The target was the bacterial bifunctional protein TrpGD, an enzyme of tryptophan biosynthesis. The site on it was a loop bearing hydrophobic side chains, flanked by helices and strands, and the binder was a 64-residue helical miniprotein. Nothing was assayed: every structure and every effect on binding was a model's prediction.

Target sequence: MILIIDNFDSFTYNVYQYIGNLYKDIKIYRNNEITIDEIKMLNPRGIIISPGPKTPKDAGISMDVIKEFYKTTPILGICLGHQAIGEVFGGEVIRAEKIMHGKTSNINHDGKGLFTGINKPLRVMRYHSLVISKDSTLDEFEVTAKSEDDDEIMGICHKKYPLHGVQFHPESIFTEDGMKIIENFINLIR

Starting binder: MEVEDVKTFEDAIEFAAELIKKYLKMGFPEEGLGALQKEVKIALPELSLEEIHEIFKRAKEKLQ

Co-folded model of the target and the binder:
Amino acid sequence: MILIIDNFDSFTYNVYQYIGNLYKDIKIYRNNEITIDEIKMLNPRGIIISPGPKTPKDAGISMDVIKEFYKTTPILGICLGHQAIGEVFGGEVIRAEKIMHGKTSNINHDGKGLFTGINKPLRVMRYHSLVISKDSTLDEFEVTAKSEDDDEIMGICHKKYPLHGVQFHPESIFTEDGMKIIENFINLIR
Amino acid sequence: MEVEDVKTFEDAIEFAAELIKKYLKMGFPEEGLGALQKEVKIALPELSLEEIHEIFKRAKEKLQ
Repeated sequence: MILIIDNFDSFTYNVYQYIGNLYKDIKIYRNNEITIDEIKMLNPRGIIISPGPKTPKDAGISMDVIKEFYKTTPILGICLGHQAIGEVFGGEVIRAEKIMHGKTSNINHDGKGLFTGINKPLRVMRYHSLVISKDSTLDEFEVTAKSEDDDEIMGICHKKYPLHGVQFHPESIFTEDGMKIIENFINLIR
Repeated sequence: MEVEDVKTFEDAIEFAAELIKKYLKMGFPEEGLGALQKEVKIALPELSLEEIHEIFKRAKEKLQ
């Protein structure tokens, strides 16, 4: 089954719909409704950390889930979830110079992993005031995508484990190939 | 049509019609179209909720 950690996001239902188109056994828990031990009992095959408000430190169990499971279970962090991955591994989450309130950007990407079979540039929807700082030393990660307009980190991937983050929203109808990005993540589970 | 191309109320109706077609083509149910209305409200923040509702009503009619 796939576990979604809901950080009280308005669009968690979109994440559920996109995943549900490709995978049927989905469980959703809010970031304050489940413990690490309970997640171990569920034994998920994949974990998604949803978007949400505020900072990674305000995202309940999210950072602990990343720390505990990243070596054994594919993880995708979206927006706040992406920032939580950065924070866990020593990246600095800072206020963006340009706050994105439901705007699209073109991103360039590496054509690998989550971006397999996807043309570039890719038009994506962004809803965020925070970013992982470009000055962050994330030695265990590759930067997999950047925005063309403001050169912000838009994607990261762990060099060894299937731990992926995207700053943009693949679950938005305004993100090109969002379903393909989700499919590429789900294929790590199979 | 891109969000930036929406200049008039009629543009918004056409835009919504394209999104509804895309949404249904992706295999999502009609009951989920409320999620699209929410996304369009965020993308076109100058439109009121009442205007968004009317745009979607007319977009559905256009697609019949």

Mutations always refer to the binder, and each candidate was built from and compared with the best design so far.

The V3I+E4K+K22E variant was predicted to bind much less tightly than the starting design. Binder V3 had rested on target F174, binder E4 had formed a salt bridge with target R123, and binder K22 had hydrogen-bonded to the backbone of target I173. No reliable complex emerged, but the charge reversals plausibly spoiled both polar links.

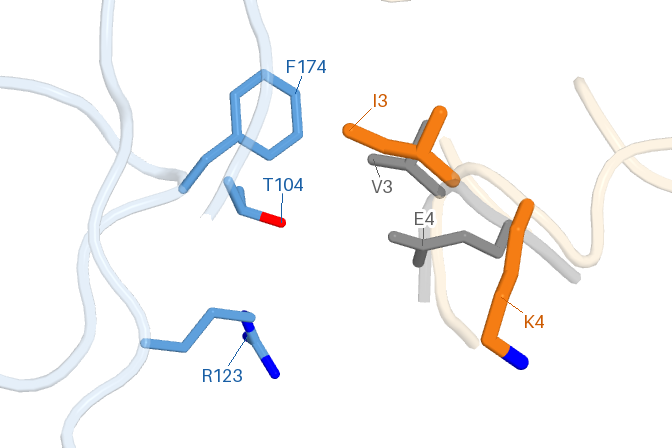
V3I and E4K near target T104, R123 and F174, with old side chains gray, new ones orange and target residues blue. In every panel, a dashed line is a polar contact in that particular model; the text counts only contacts that most of the models share.

Introducing E2F+F28N+E39K sharply lowered the computed affinity. Binder E2 had paired with target R123, and binder F28 had covered target Q17, Y18, N21 and M179. Binder E39 had hydrogen-bonded to target N14, S172 and the I173 backbone, an acceptor role lysine cannot fill. Any of these mutations could have been responsible.

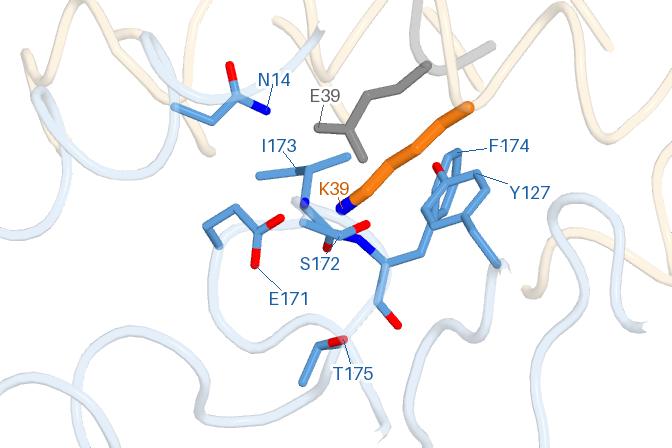
E39K, overlaid on the earlier pose, with target N14, Y127 and E171 through T175.

F15I+K22S+M26V was expected to leave binding far weaker. The original side chains had touched target F174, I173 and the Y18/M179 pair, respectively. Shortening all three may have left gaps, though no dependable pose showed which mattered.

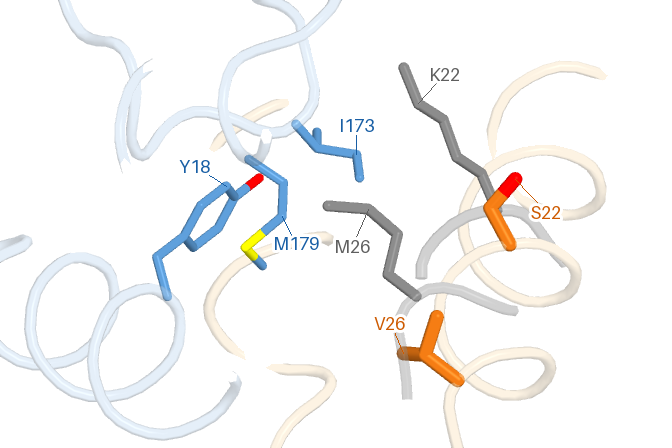
M26V and K22S, overlaid on the earlier pose, with target Y18, I173 and M179.

Modeling suggested that, with K38R, the binder lost a great deal of affinity. The lysine had lain against target F11, and the arginine variant could not be placed reliably. The charge was unchanged, and that contact did not explain so large a loss.

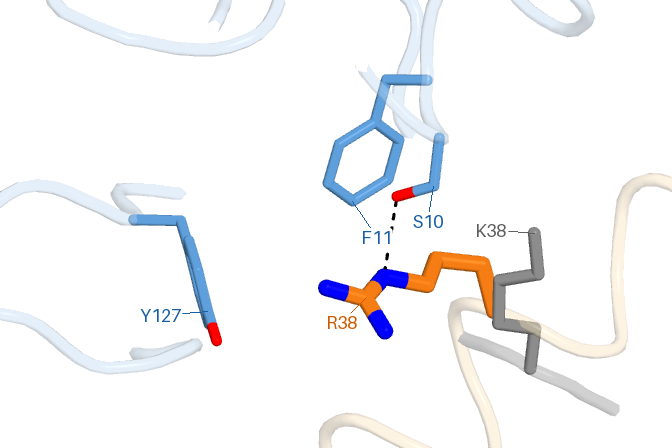
K38R beside target S10, F11 and Y127.

With F28L+K38M+I42S, predicted binding went far down. Binder F28 gave up the ring that had met target Y18 and its neighbors, while binder I42, formerly against target F11 and Y127, became small and polar. Lost hydrophobic contact was a plausible cause, though K38M might also have contributed.

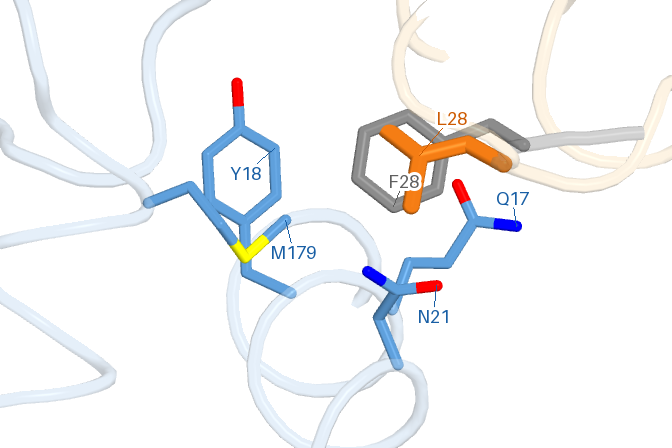
F28L among target Q17, Y18, N21 and M179.

I13K+G32D+E61K was predicted to weaken binding severely. Binder I13 and E61 had made no lasting contact, and binder G32 had only grazed target Q17. Aspartate may have crowded that spot, or lysine at position 13 may have unsettled the binder's fold; the contacts left this open.

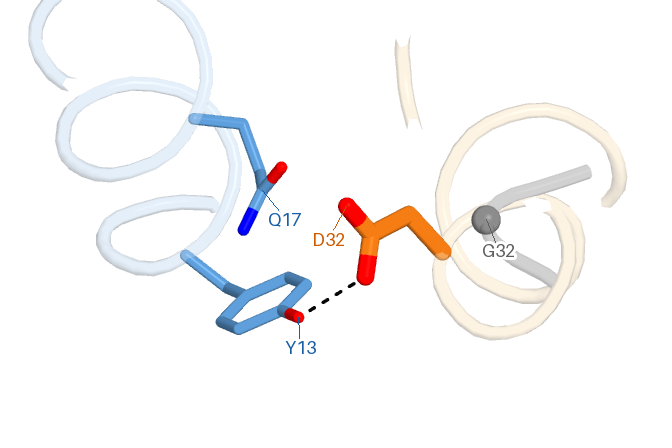
G32D near target Y13 and Q17.

The F15I variant was predicted to bind more tightly, and it became the best design so far. Isoleucine only brushed target F174, where phenylalanine had pressed against it, but binder E4 gained hydrogen bonds to the side chain and backbone of target T104. Perhaps the smaller residue let the binder settle differently. This also implicated K22S, M26V or both in the earlier loss with F15I+K22S+M26V.

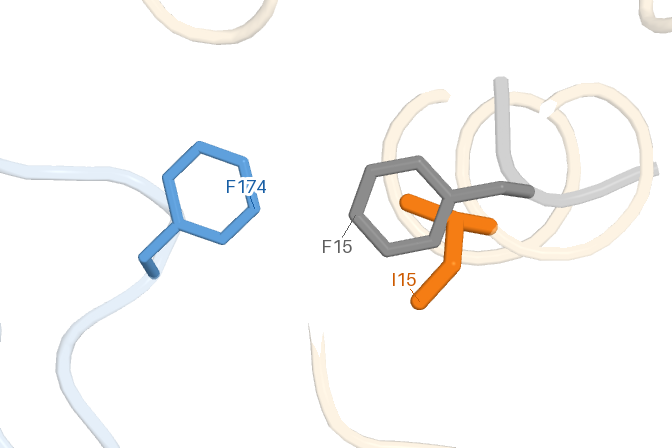
F15I beside target F174.

Adding K22S+L36R+E39K to the F15I design greatly reduced its modeled affinity. All three binder positions had engaged target I173: L36 through nonpolar contact, K22 and E39 through hydrogen bonds to its backbone. No trustworthy pose remained, possibly because those bonding groups were gone and new positive charges sat by a hydrophobic loop.

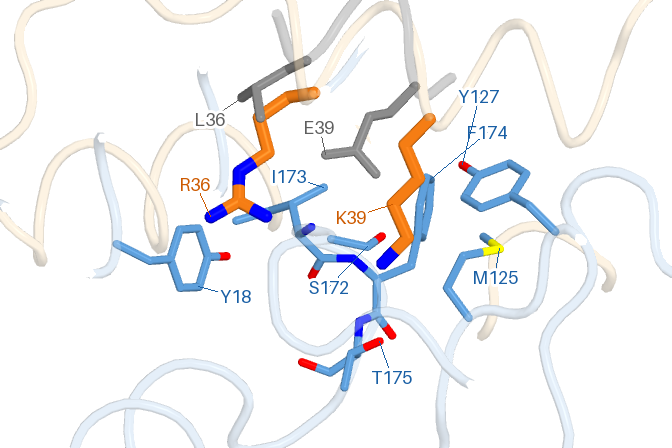
E39K and L36R, overlaid on the earlier pose, with target Y18, M125, Y127 and S172 through T175.

E2L+L36N+A43V was expected to make binding much tighter, and all three mutations joined F15I in the best design so far. Binder V43 kept alanine's contact with target F174 and also reached target G102, suggesting that its extra methyl groups filled spare room. Binder L2 still touched target R123, and binder N36 still touched target I173.

Binder E39 gained contact with target Y127 but lost its hydrogen bonds to target N14 and the I173 backbone. The salt bridges from binder positions 2 and 4 to target R123 also disappeared. A closer fit may have outweighed these polar losses, but no single mutation could be credited.

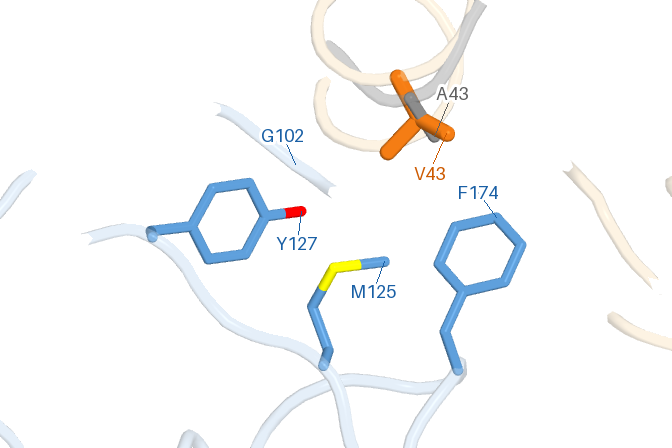
A43V among target G102, M125, Y127 and F174.

Modeling indicated that K22W cost this new design much of its affinity. The lysine had lain along target I173 and hydrogen-bonded to the backbone of target I173 and T175. A bulky, rigid indole probably could not copy that flexible reach.

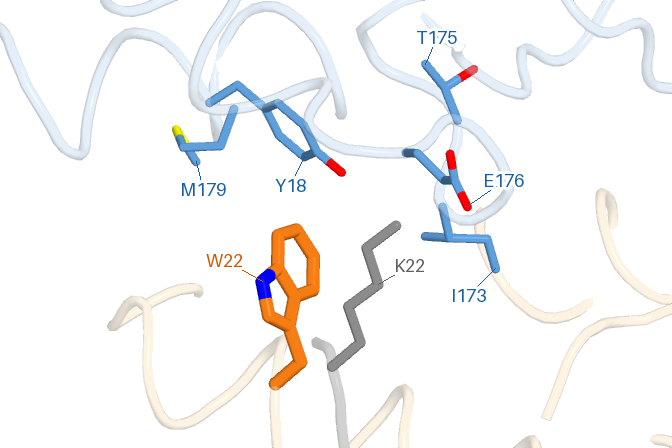
K22W near target Y18, I173, T175, E176 and M179.

When E4L was made, computed binding fell steeply. Binder E4 no longer had its salt bridge, but it had still hydrogen-bonded to target T104. Leucine's side chain cannot do that, so those bonds likely helped hold the binder's N-terminal loop against the target strand.

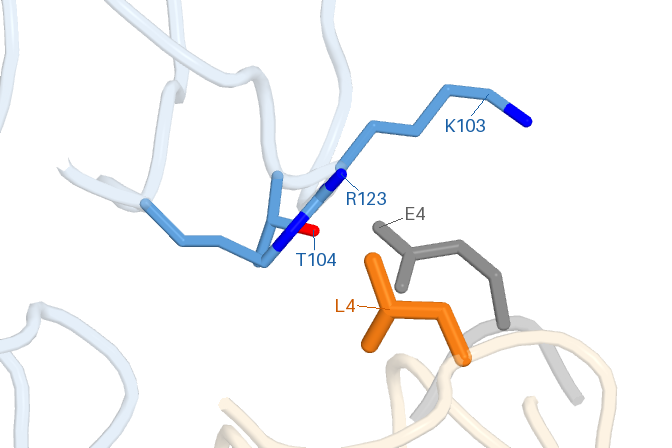
E4L, overlaid on the earlier pose, with target K103, T104 and R123.

V3I+Y23S+A35L was predicted to weaken binding greatly, although the complex could still be modeled. Binder I3 stayed on target F174, binder S23 scarcely reached target I173, and binder L35 met target Y13 and Q17. Elsewhere, binder E4 and V43 lost their snug fits against target T104 and G102, respectively. The added bulk may have shifted the binder just as tyrosine's support of target I173 was removed.

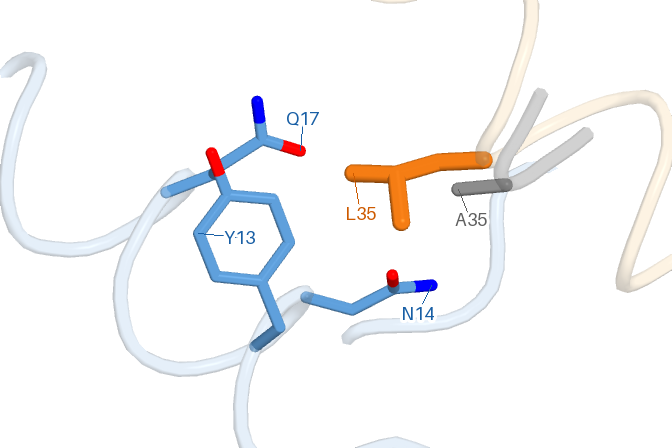
A35L beside target Y13, N14 and Q17.

The A35T variant bound far less tightly in the prediction, with no settled pose. The alanine had only skimmed target N14. Threonine is larger and less suited to a helix, so crowding or a disturbed second helix was a reasonable guess. Crowding would also fit the candidate containing A35L.

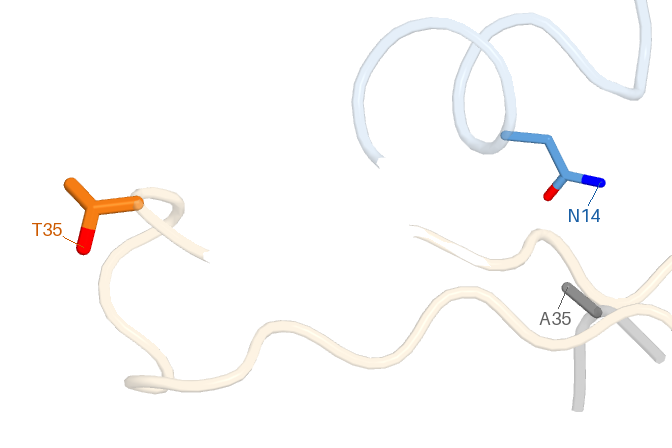
A35T, overlaid on the earlier pose, with target N14.

Introducing E4K+M26Y+V40I cut the predicted affinity heavily. It removed the glutamate bonded to target T104, put a rigid ring where methionine had fitted against target Y18 and M179, and enlarged a valine that had hardly met target F174. Given the E4L result, losing the glutamate might have been enough.

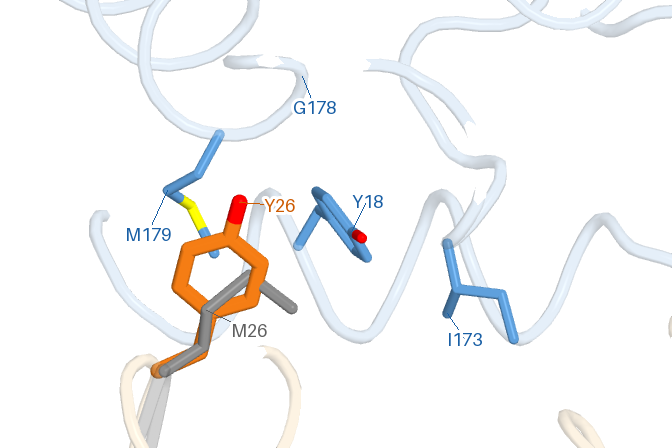
M26Y among target Y18, I173, G178 and M179.

I15K was expected to leave the binder holding on much more weakly. The isoleucine's faint contact with target F174 explained little. Lysine may have placed a charge in hydrophobic surroundings, which both phenylalanine and isoleucine would have suited better.

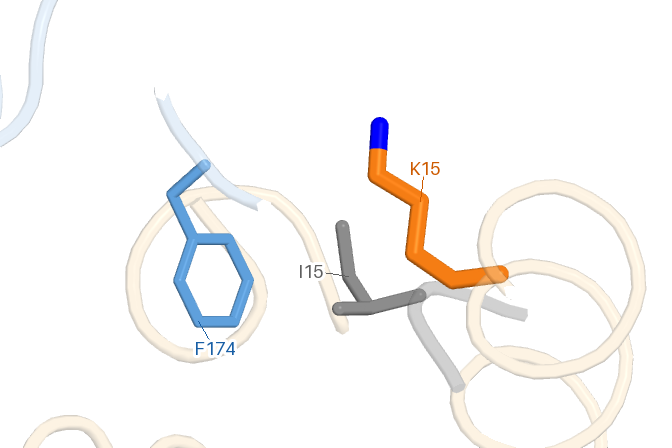
I15K beside target F174.

The best design overall carried E2L+F15I+L36N+A43V. Its interface was modeled with confidence, and it was predicted to bind far more tightly than the starting binder.

Final binder: MLVEDVKTFEDAIEIAAELIKKYLKMGFPEEGLGANQKEVKIVLPELSLEEIHEIFKRAKEKLQ

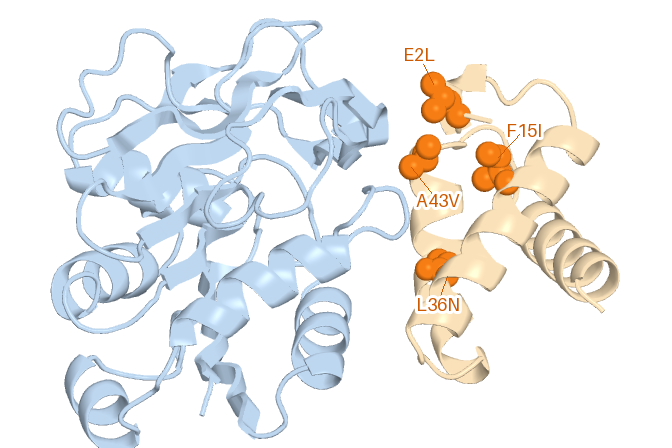
The final complex, with the target pale blue, the binder pale orange and side chains that differ from the start as orange spheres.

The predictions favored a binder that enclosed target I173 and F174 with mostly hydrophobic side chains: V3, L19, Y23 and V43, with polar N36 tolerated alongside. On the flanks, binder M26 and F28 covered target Y18 and M179, and binder I42 covered target F11 and Y127, though none of these was mutated alone. At binder position 15, isoleucine was preferred to phenylalanine and strongly preferred to lysine.

The favored polar anchors were glutamate at binder position 4 for target T104, lysine at 22 for the backbone of target I173 and T175, and, on less direct evidence, glutamate at 39 for target Y127 and S172. Salt bridges to target R123 appeared dispensable. The predictions argued against reversing the anchors' charges, and against leucine at binder position 4, tryptophan at 22, arginine at 38 or enlarging the alanine at 35.